Q: A phenylalanine sits on a helical face of the target, flagellar FliJ protein from Lactococcus, among aliphatic side chains. What do we start with?

A: The target: MVRDKNADKRVEFNQKISDKEKEKDELYLEEQRVKSRVENFKEVMMLTFRQLREIDEDINRRSQIKGAYDETAQKQTYISNMIVQQQEGLQREYKKASIKLEDEREKLQKERDNLAWD

The starting binder, a 75-residue minibinder with two helices: DIRSLKELVKRLKKLMSQLKSGPDSEGAHDDELKDLAKQIIDLEERVVRLFVDILERLIRRISGRSDDDSDDDDD

Co-folded model of the target and the binder:
Amino acid sequence: MVRDKNADKRVEFNQKISDKEKEKDELYLEEQRVKSRVENFKEVMMLTFRQLREIDEDINRRSQIKGAYDETAQKQTYISNMIVQQQEGLQREYKKASIKLEDEREKLQKERDNLAWD
Amino acid sequence: DIRSLKELVKRLKKLMSQLKSGPDSEGAHDDELKDLAKQIIDLEERVVRLFVDILERLIRRISGRSDDDSDDDDD
């Protein structure tokens, strides 16, 4: 009776541990996909930023107006910083989620191992 | 969301092409060129804000998985 009960519980814990391992793998793949999409977006935007600044420099050179050039550069820096802040936020949250899943897996493993003592 | 973002990026590239081809060696109509450049920087900002909004929603979803005040209350 007790051995049958513990054998079933070991199977349940092993399944729960496997499910947590799958969740960690899925989280990692999602993170890699998101990182790639953010980097691709940054590349597109940085190209458009450079192209606009080149044209602004040409216009300002012909018209001898300096203030408009500075405004565009400041705005593009502000916009670029918004992307970077979101990248840092994503990195922190994915790391927190990964650590939480590993902690849950380790707790399940310890609970299973305590059964083995019986 | 992602479709809207792609459409705005396409529009941005189209406006960039118009700005680049509009002036020739004469340099006429500087006010029109400045206006188009303002439209482009405003569109760049809108594109990035839409992308940031998408990322903020994602961050909140991930945070809801990990911030887990529900461990305190799931009894």

All structures and binding effects here are computed, not measured. Each candidate makes its swaps in the working design, the best binder so far.

Q: What does K13Y+D30L do?

A: Predicted binding is about unchanged. On helix 1, Tyr13 only grazes the target. On helix 2, Leu30 trades a salt bridge to target Arg62 for packing against it and Ile59, perhaps an even exchange.

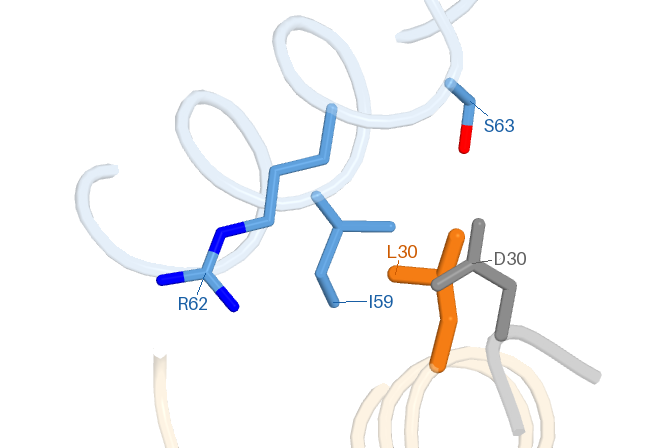
D30L near target Ile59 and Arg62, with the old side chain gray, the new one orange and target residues blue. Each close-up shows one of several predicted models, with close polar atoms joined by dashes; the text goes by what most predictions agree on, which may be fewer bonds.

Q: And F51L+R65H?

A: It is predicted to bind worse. Along helix 2, Phe51 spans target Val38 and Phe41, whereas the smaller leucine reaches only Phe41. His65 loses arginine's salt bridge to target Glu30. Either loss could matter.

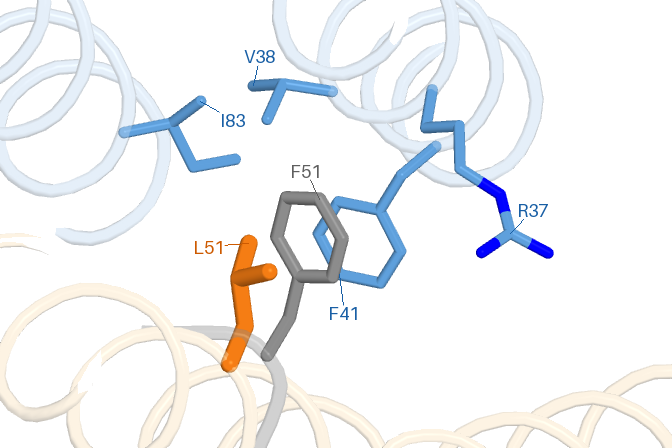
F51L near target Val38 and Phe41.

Q: How about V47F+S63Y?

A: These helix 2 swaps are expected to hurt badly. Val47 touches target Phe41 and Met45, but phenylalanine keeps only Phe41, and the binder's Val48 also loses Met45, suggesting crowding. Tyr63, like serine, just brushes target Glu93.

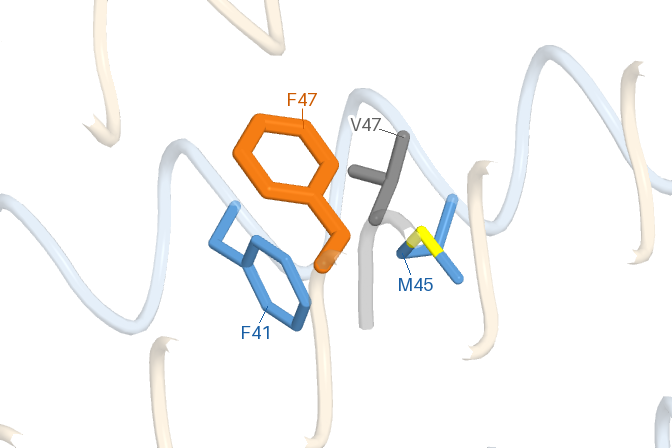
V47F near target Phe41 and Met45.

Q: What about K13N+F51W?

A: The candidate is predicted to bind worse. Asn13 hardly engages. Trp51 adds target Arg37 to phenylalanine's contacts, but the binder loses Val47's packing on target Met45 and Arg61's salt bridge to target Glu30. The bigger ring may displace its helix.

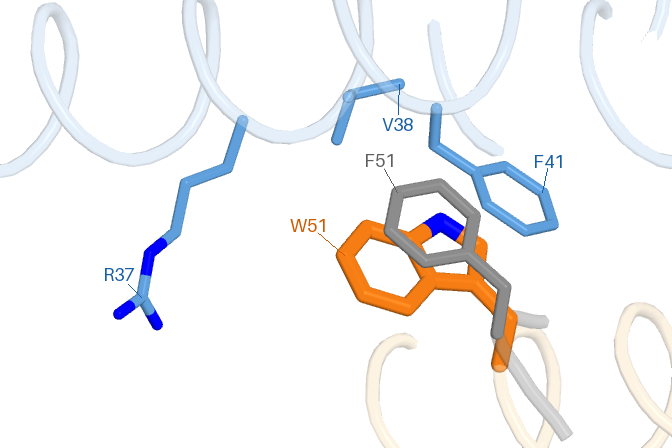
F51W near target Arg37, Val38 and Phe41.

Q: And E44Y+R65D?

A: The pair is expected to hurt. In mid-helix 2, Tyr44 gives up glutamate's hydrogen bonds to target Thr48 and Gln76 for one to the Met45 backbone. Asp65 loses the bridge to target Glu30, whose charge it now shares.

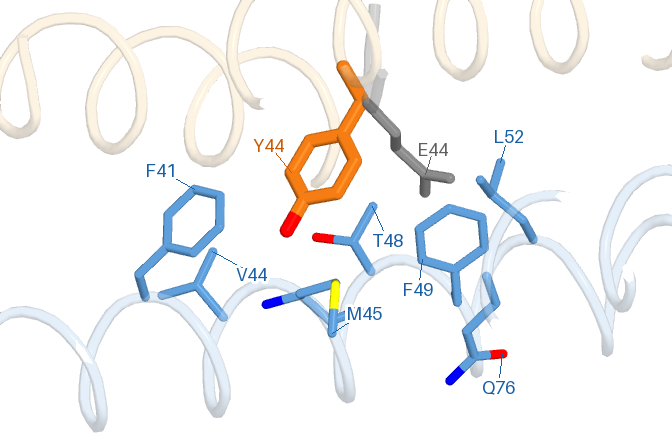
E44Y near target Met45, Thr48, Phe49 and Gln76.

Q: What comes of D30E+E56K?

A: Little change in binding is predicted. Glu30 loses the salt bridge to target Arg62, while Lys56, further along helix 2, settles against target Gln86. The starting binder remains the working design.

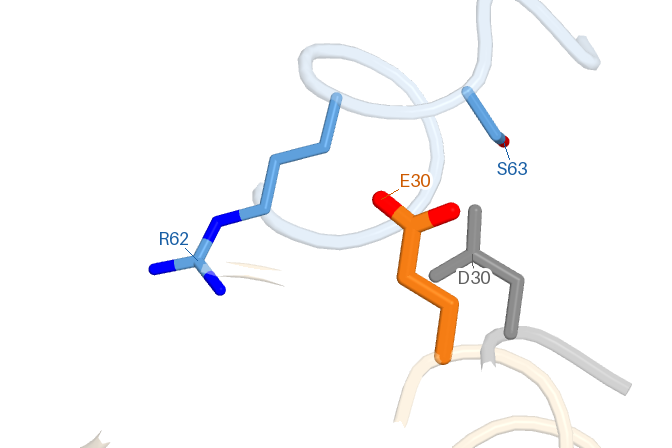
D30E near target Arg62 and Ser63.

Q: And P23H+A37M?

A: This is predicted to bind better and becomes the working design. On helix 1, Pro23 makes no steady contact, but histidine lies against target Ile55 and hydrogen-bonds to Asp58. On helix 2, methionine reaches target Leu52 and Asp56, which alanine scarcely touches. Both plausibly fill unused space.

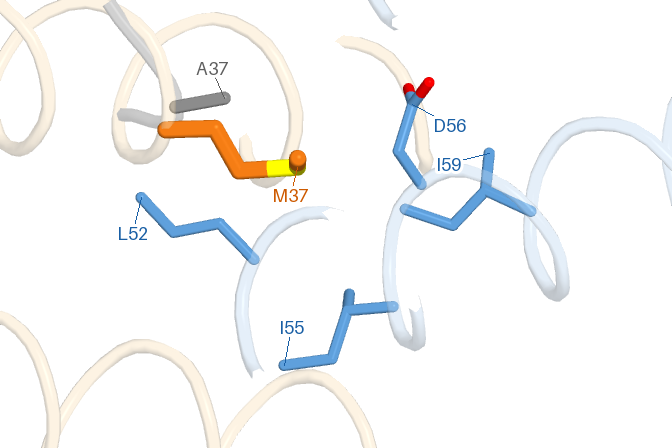
A37M near target Leu52 and Asp56.

Q: How does K20V+E44Y+L58W fare?

A: Predicted binding stays about level, so nothing carries forward. Val20, on helix 1, loses lysine's hydrogen bond to target Gln51. Tyr44 adds contact with target Ile79. Trp58, on helix 2, leaves target Leu90 but hydrogen-bonds to Tyr94. Gains may offset losses.

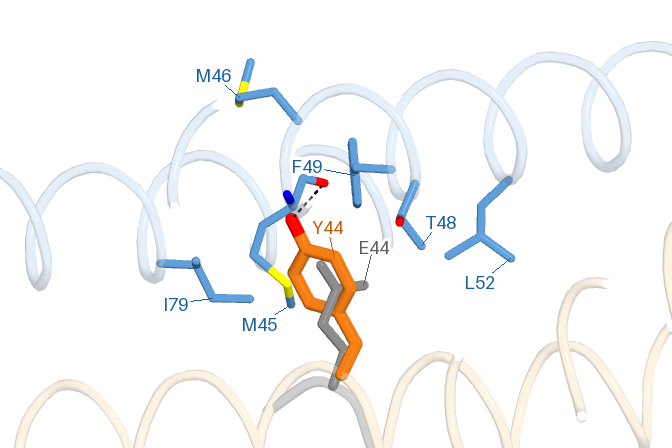
E44Y near target Met45, Phe49 and Ile79.

Q: What about L19D+M37E?

A: It is predicted to bind far worse, with no reliable pose from which to read new contacts. Leu19, on helix 1, normally rests on target Ile55, and Met37 on target Leu52 and Asp56. Acids probably suit neither these greasy side chains nor the aspartate.

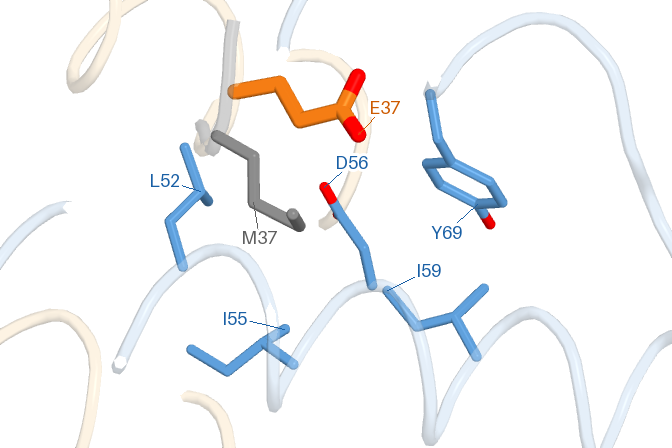
M37E near target Leu52, Ile55 and Asp56.

Q: And K20I+V47D?

A: A much worse binder is predicted, again without a trustworthy pose. Isoleucine cannot make Lys20's hydrogen bond to target Gln51, and aspartate puts charge where Val47 meets target Phe41 and Met45. The blame cannot be divided.

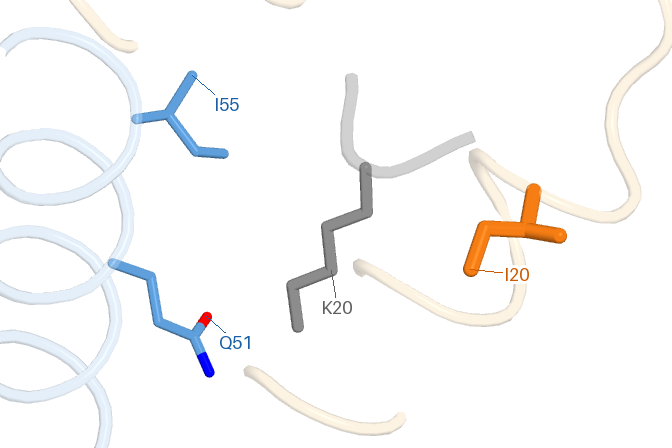
K20I laid onto the earlier design's pose, near target Gln51 and Ile55.

Q: What does E44L+S63R do?

A: It is expected to help, and both swaps join the working design. Leu44 keeps glutamate's contacts with target Met45, Thr48 and Phe49, probably without the cost of burying a charge. Arg63 forms a salt bridge with target Glu93, which serine barely reaches.

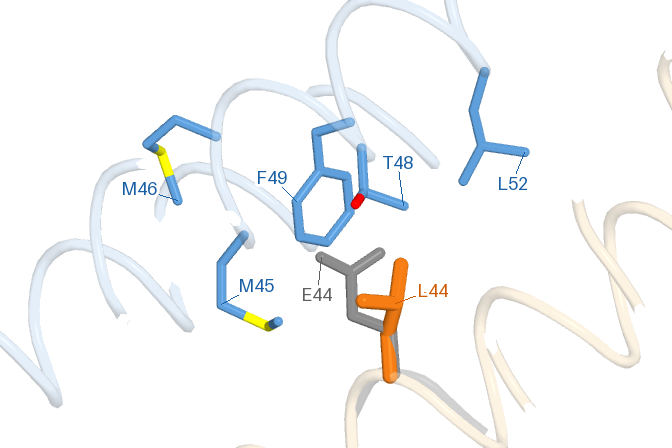
E44L near target Met45, Thr48 and Phe49.

Q: And V47D+V48N+L55T?

A: This helix 2 trio is predicted to bind better and is carried forward. Asp47 still touches target Phe41 and Met45, while Asn48 leaves them and keeps Ile79. Thr55 gives up leucine's contact with target Val38 but hydrogen-bonds to Gln86.

Meanwhile, helix 1 gains ground: Ile2 meets target Val34 and Arg37, and Leu5 meets Val38. That may explain why polar swaps succeed on a greasy patch. Evidently Asp47 is tolerable in this setting.

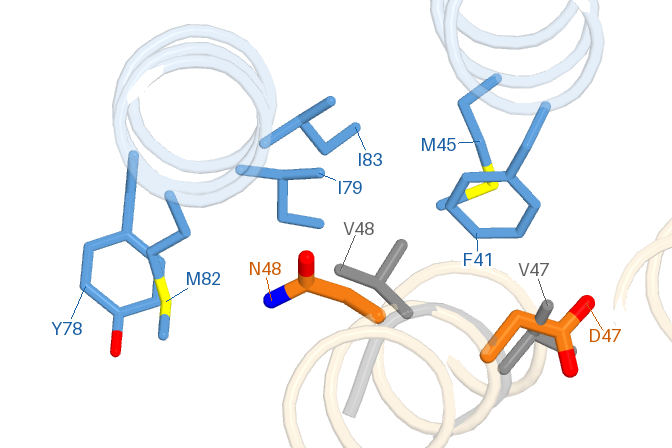
V48N and V47D near target Phe41, Met45 and Ile79.

Q: How about L19A+S66R?

A: The swaps are expected to hurt greatly. Ala19 loses leucine's hold on target Ile55. Arg66, at the end of helix 2, gains a salt bridge to target Glu93, yet the binder's Ile2 and Leu5 lose their recently gained contacts.

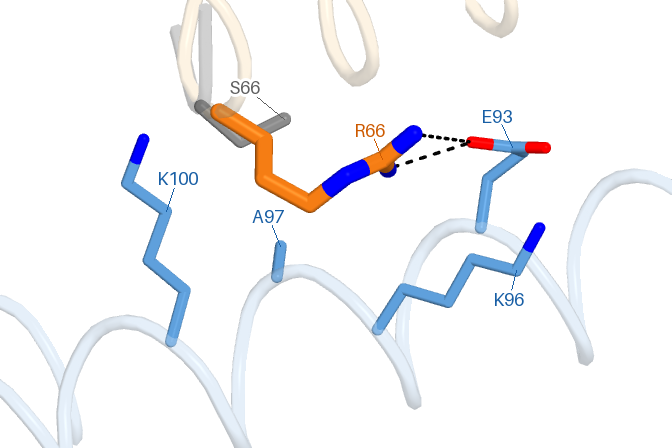
S66R near target Glu93, Lys96 and Lys100.

Q: And K20I+I40V?

A: It is predicted to bind far worse. Ile20 loses the hydrogen bond to target Gln51, while Val40, on helix 2, still touches target Leu52. The binder's Leu5 leaves target Val38 and Phe41. Both Ile20 candidates fare badly, but Val20 lacks the same bond without a net penalty, so that loss is an incomplete explanation.

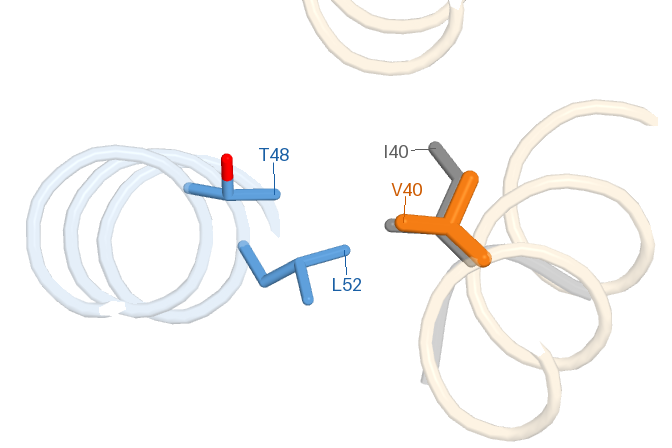
I40V near target Thr48 and Leu52.

Q: What about D30S+M37I+I40V?

A: This one is predicted to bind worse. Ser30 gives up the bridge to target Arg62. Ile37 and Val40 both keep target Leu52, though shorter side chains may fit less snugly. The binder's Ile2 and Leu5 again lose contacts.

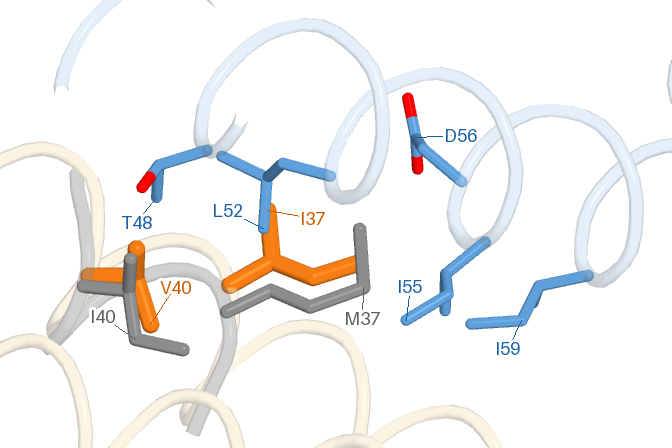
M37I and I40V near target Leu52 and Asp56.

Q: And K13E+H23Q+E45L?

A: Together they are expected to hurt. Glu13 touches target Val44, as lysine does. Gln23 moves histidine's hydrogen bond from target Asp58 to Gln51. Leu45, on helix 2, packs more widely but sacrifices the salt bridge to target Lys75.

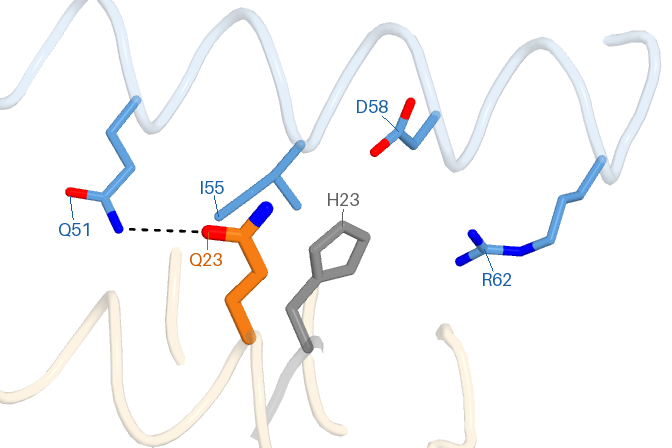
H23Q near target Gln51, Ile55 and Asp58.

Q: What happens with M16V+E45L?

A: The prediction is a worse binder. On helix 1, Met16 stretches across target Thr48, Gln51 and Leu52, whereas valine reaches only Thr48. Leu45 again forfeits the bridge to target Lys75.

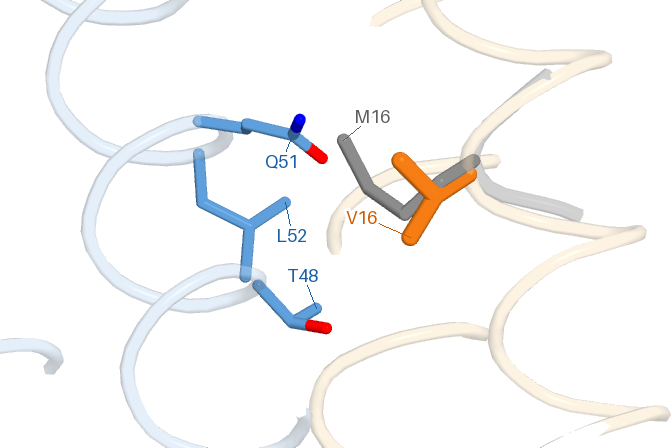
M16V near target Thr48, Gln51 and Leu52.

Q: And K13E+S66R?

A: It is predicted to bind much worse. Glu13 loses target Val44, and Arg66 bridges to target Glu93 but drops serine's contact with Ala97. The binder's Leu5, Met16 and Lys20 also lose contacts. Both Arg66 candidates loosen helix 1, hinting that this bulky residue shifts the pose.

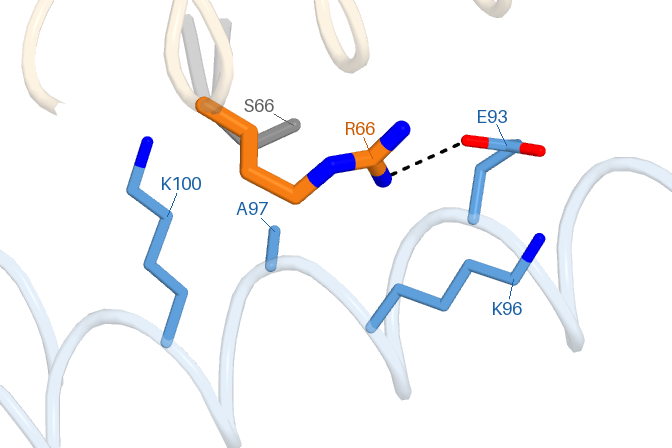
S66R near target Glu93, Ala97 and Lys100.

Q: How about L12V+M16V?

A: These helix 1 swaps are expected to hurt. Val12 meets target Val44 and Met45, improving on leucine's faint contact, but Val16 again misses target Gln51 and Leu52. The shared loss suggests that methionine's reach matters.

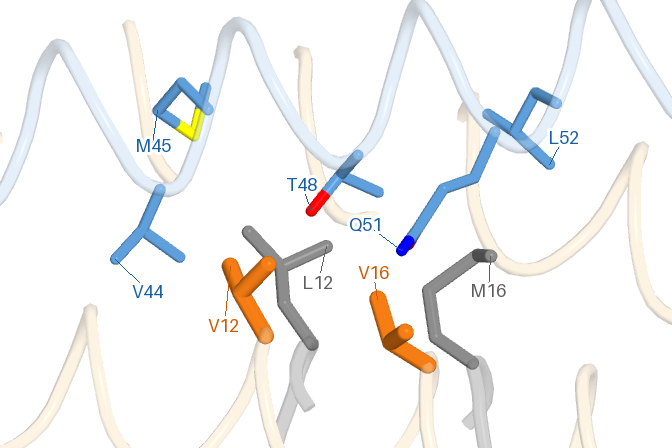
M16V and L12V near target Val44, Met45, Thr48, Gln51 and Leu52.

Q: Which design comes out best?

A: The one carrying P23H+A37M+E44L+S63R+V47D+V48N+L55T. It is predicted to bind far better than the start, with a confidently modelled interface.

Its sequence: DIRSLKELVKRLKKLMSQLKSGHDSEGAHDDELKDLMKQIIDLLERDNRLFVDITERLIRRIRGRSDDDSDDDDD

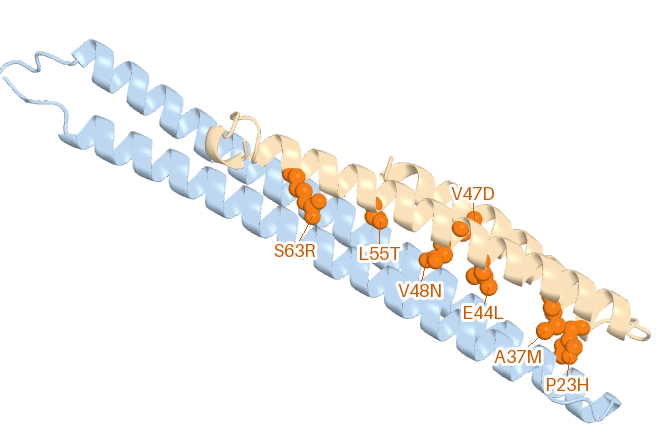
The whole final complex, with the target pale blue, the binder pale orange and side chains differing from the start as orange spheres.

Q: What does this target want from a binder?

A: The predictions favor both helices lying along its hydrophobic stripe. The binder's Ile2, Leu5, Val9 and Phe51 cover the target from Val34 to Val44, around Phe41. Long nonpolar side chains at binder positions 16, 19 and 37 cover target Leu52 and Ile55, and leucine at 44 suits target Met45 and Phe49.

Around that stripe, they favor matched polar partners: binder His23 with target Asp58, Thr55 with Gln86, Glu45 with Lys75, Arg63 with Glu93 and Arg65 with Glu30.

They disfavor acids at binder positions 19 and 37, shortening 16 or 19, resizing Phe51, phenylalanine at 47, isoleucine at 20 and arginine at 66. Because the swaps come in groups, each preference is an inference, but a new local contact seldom appears to repay loosening helix 1.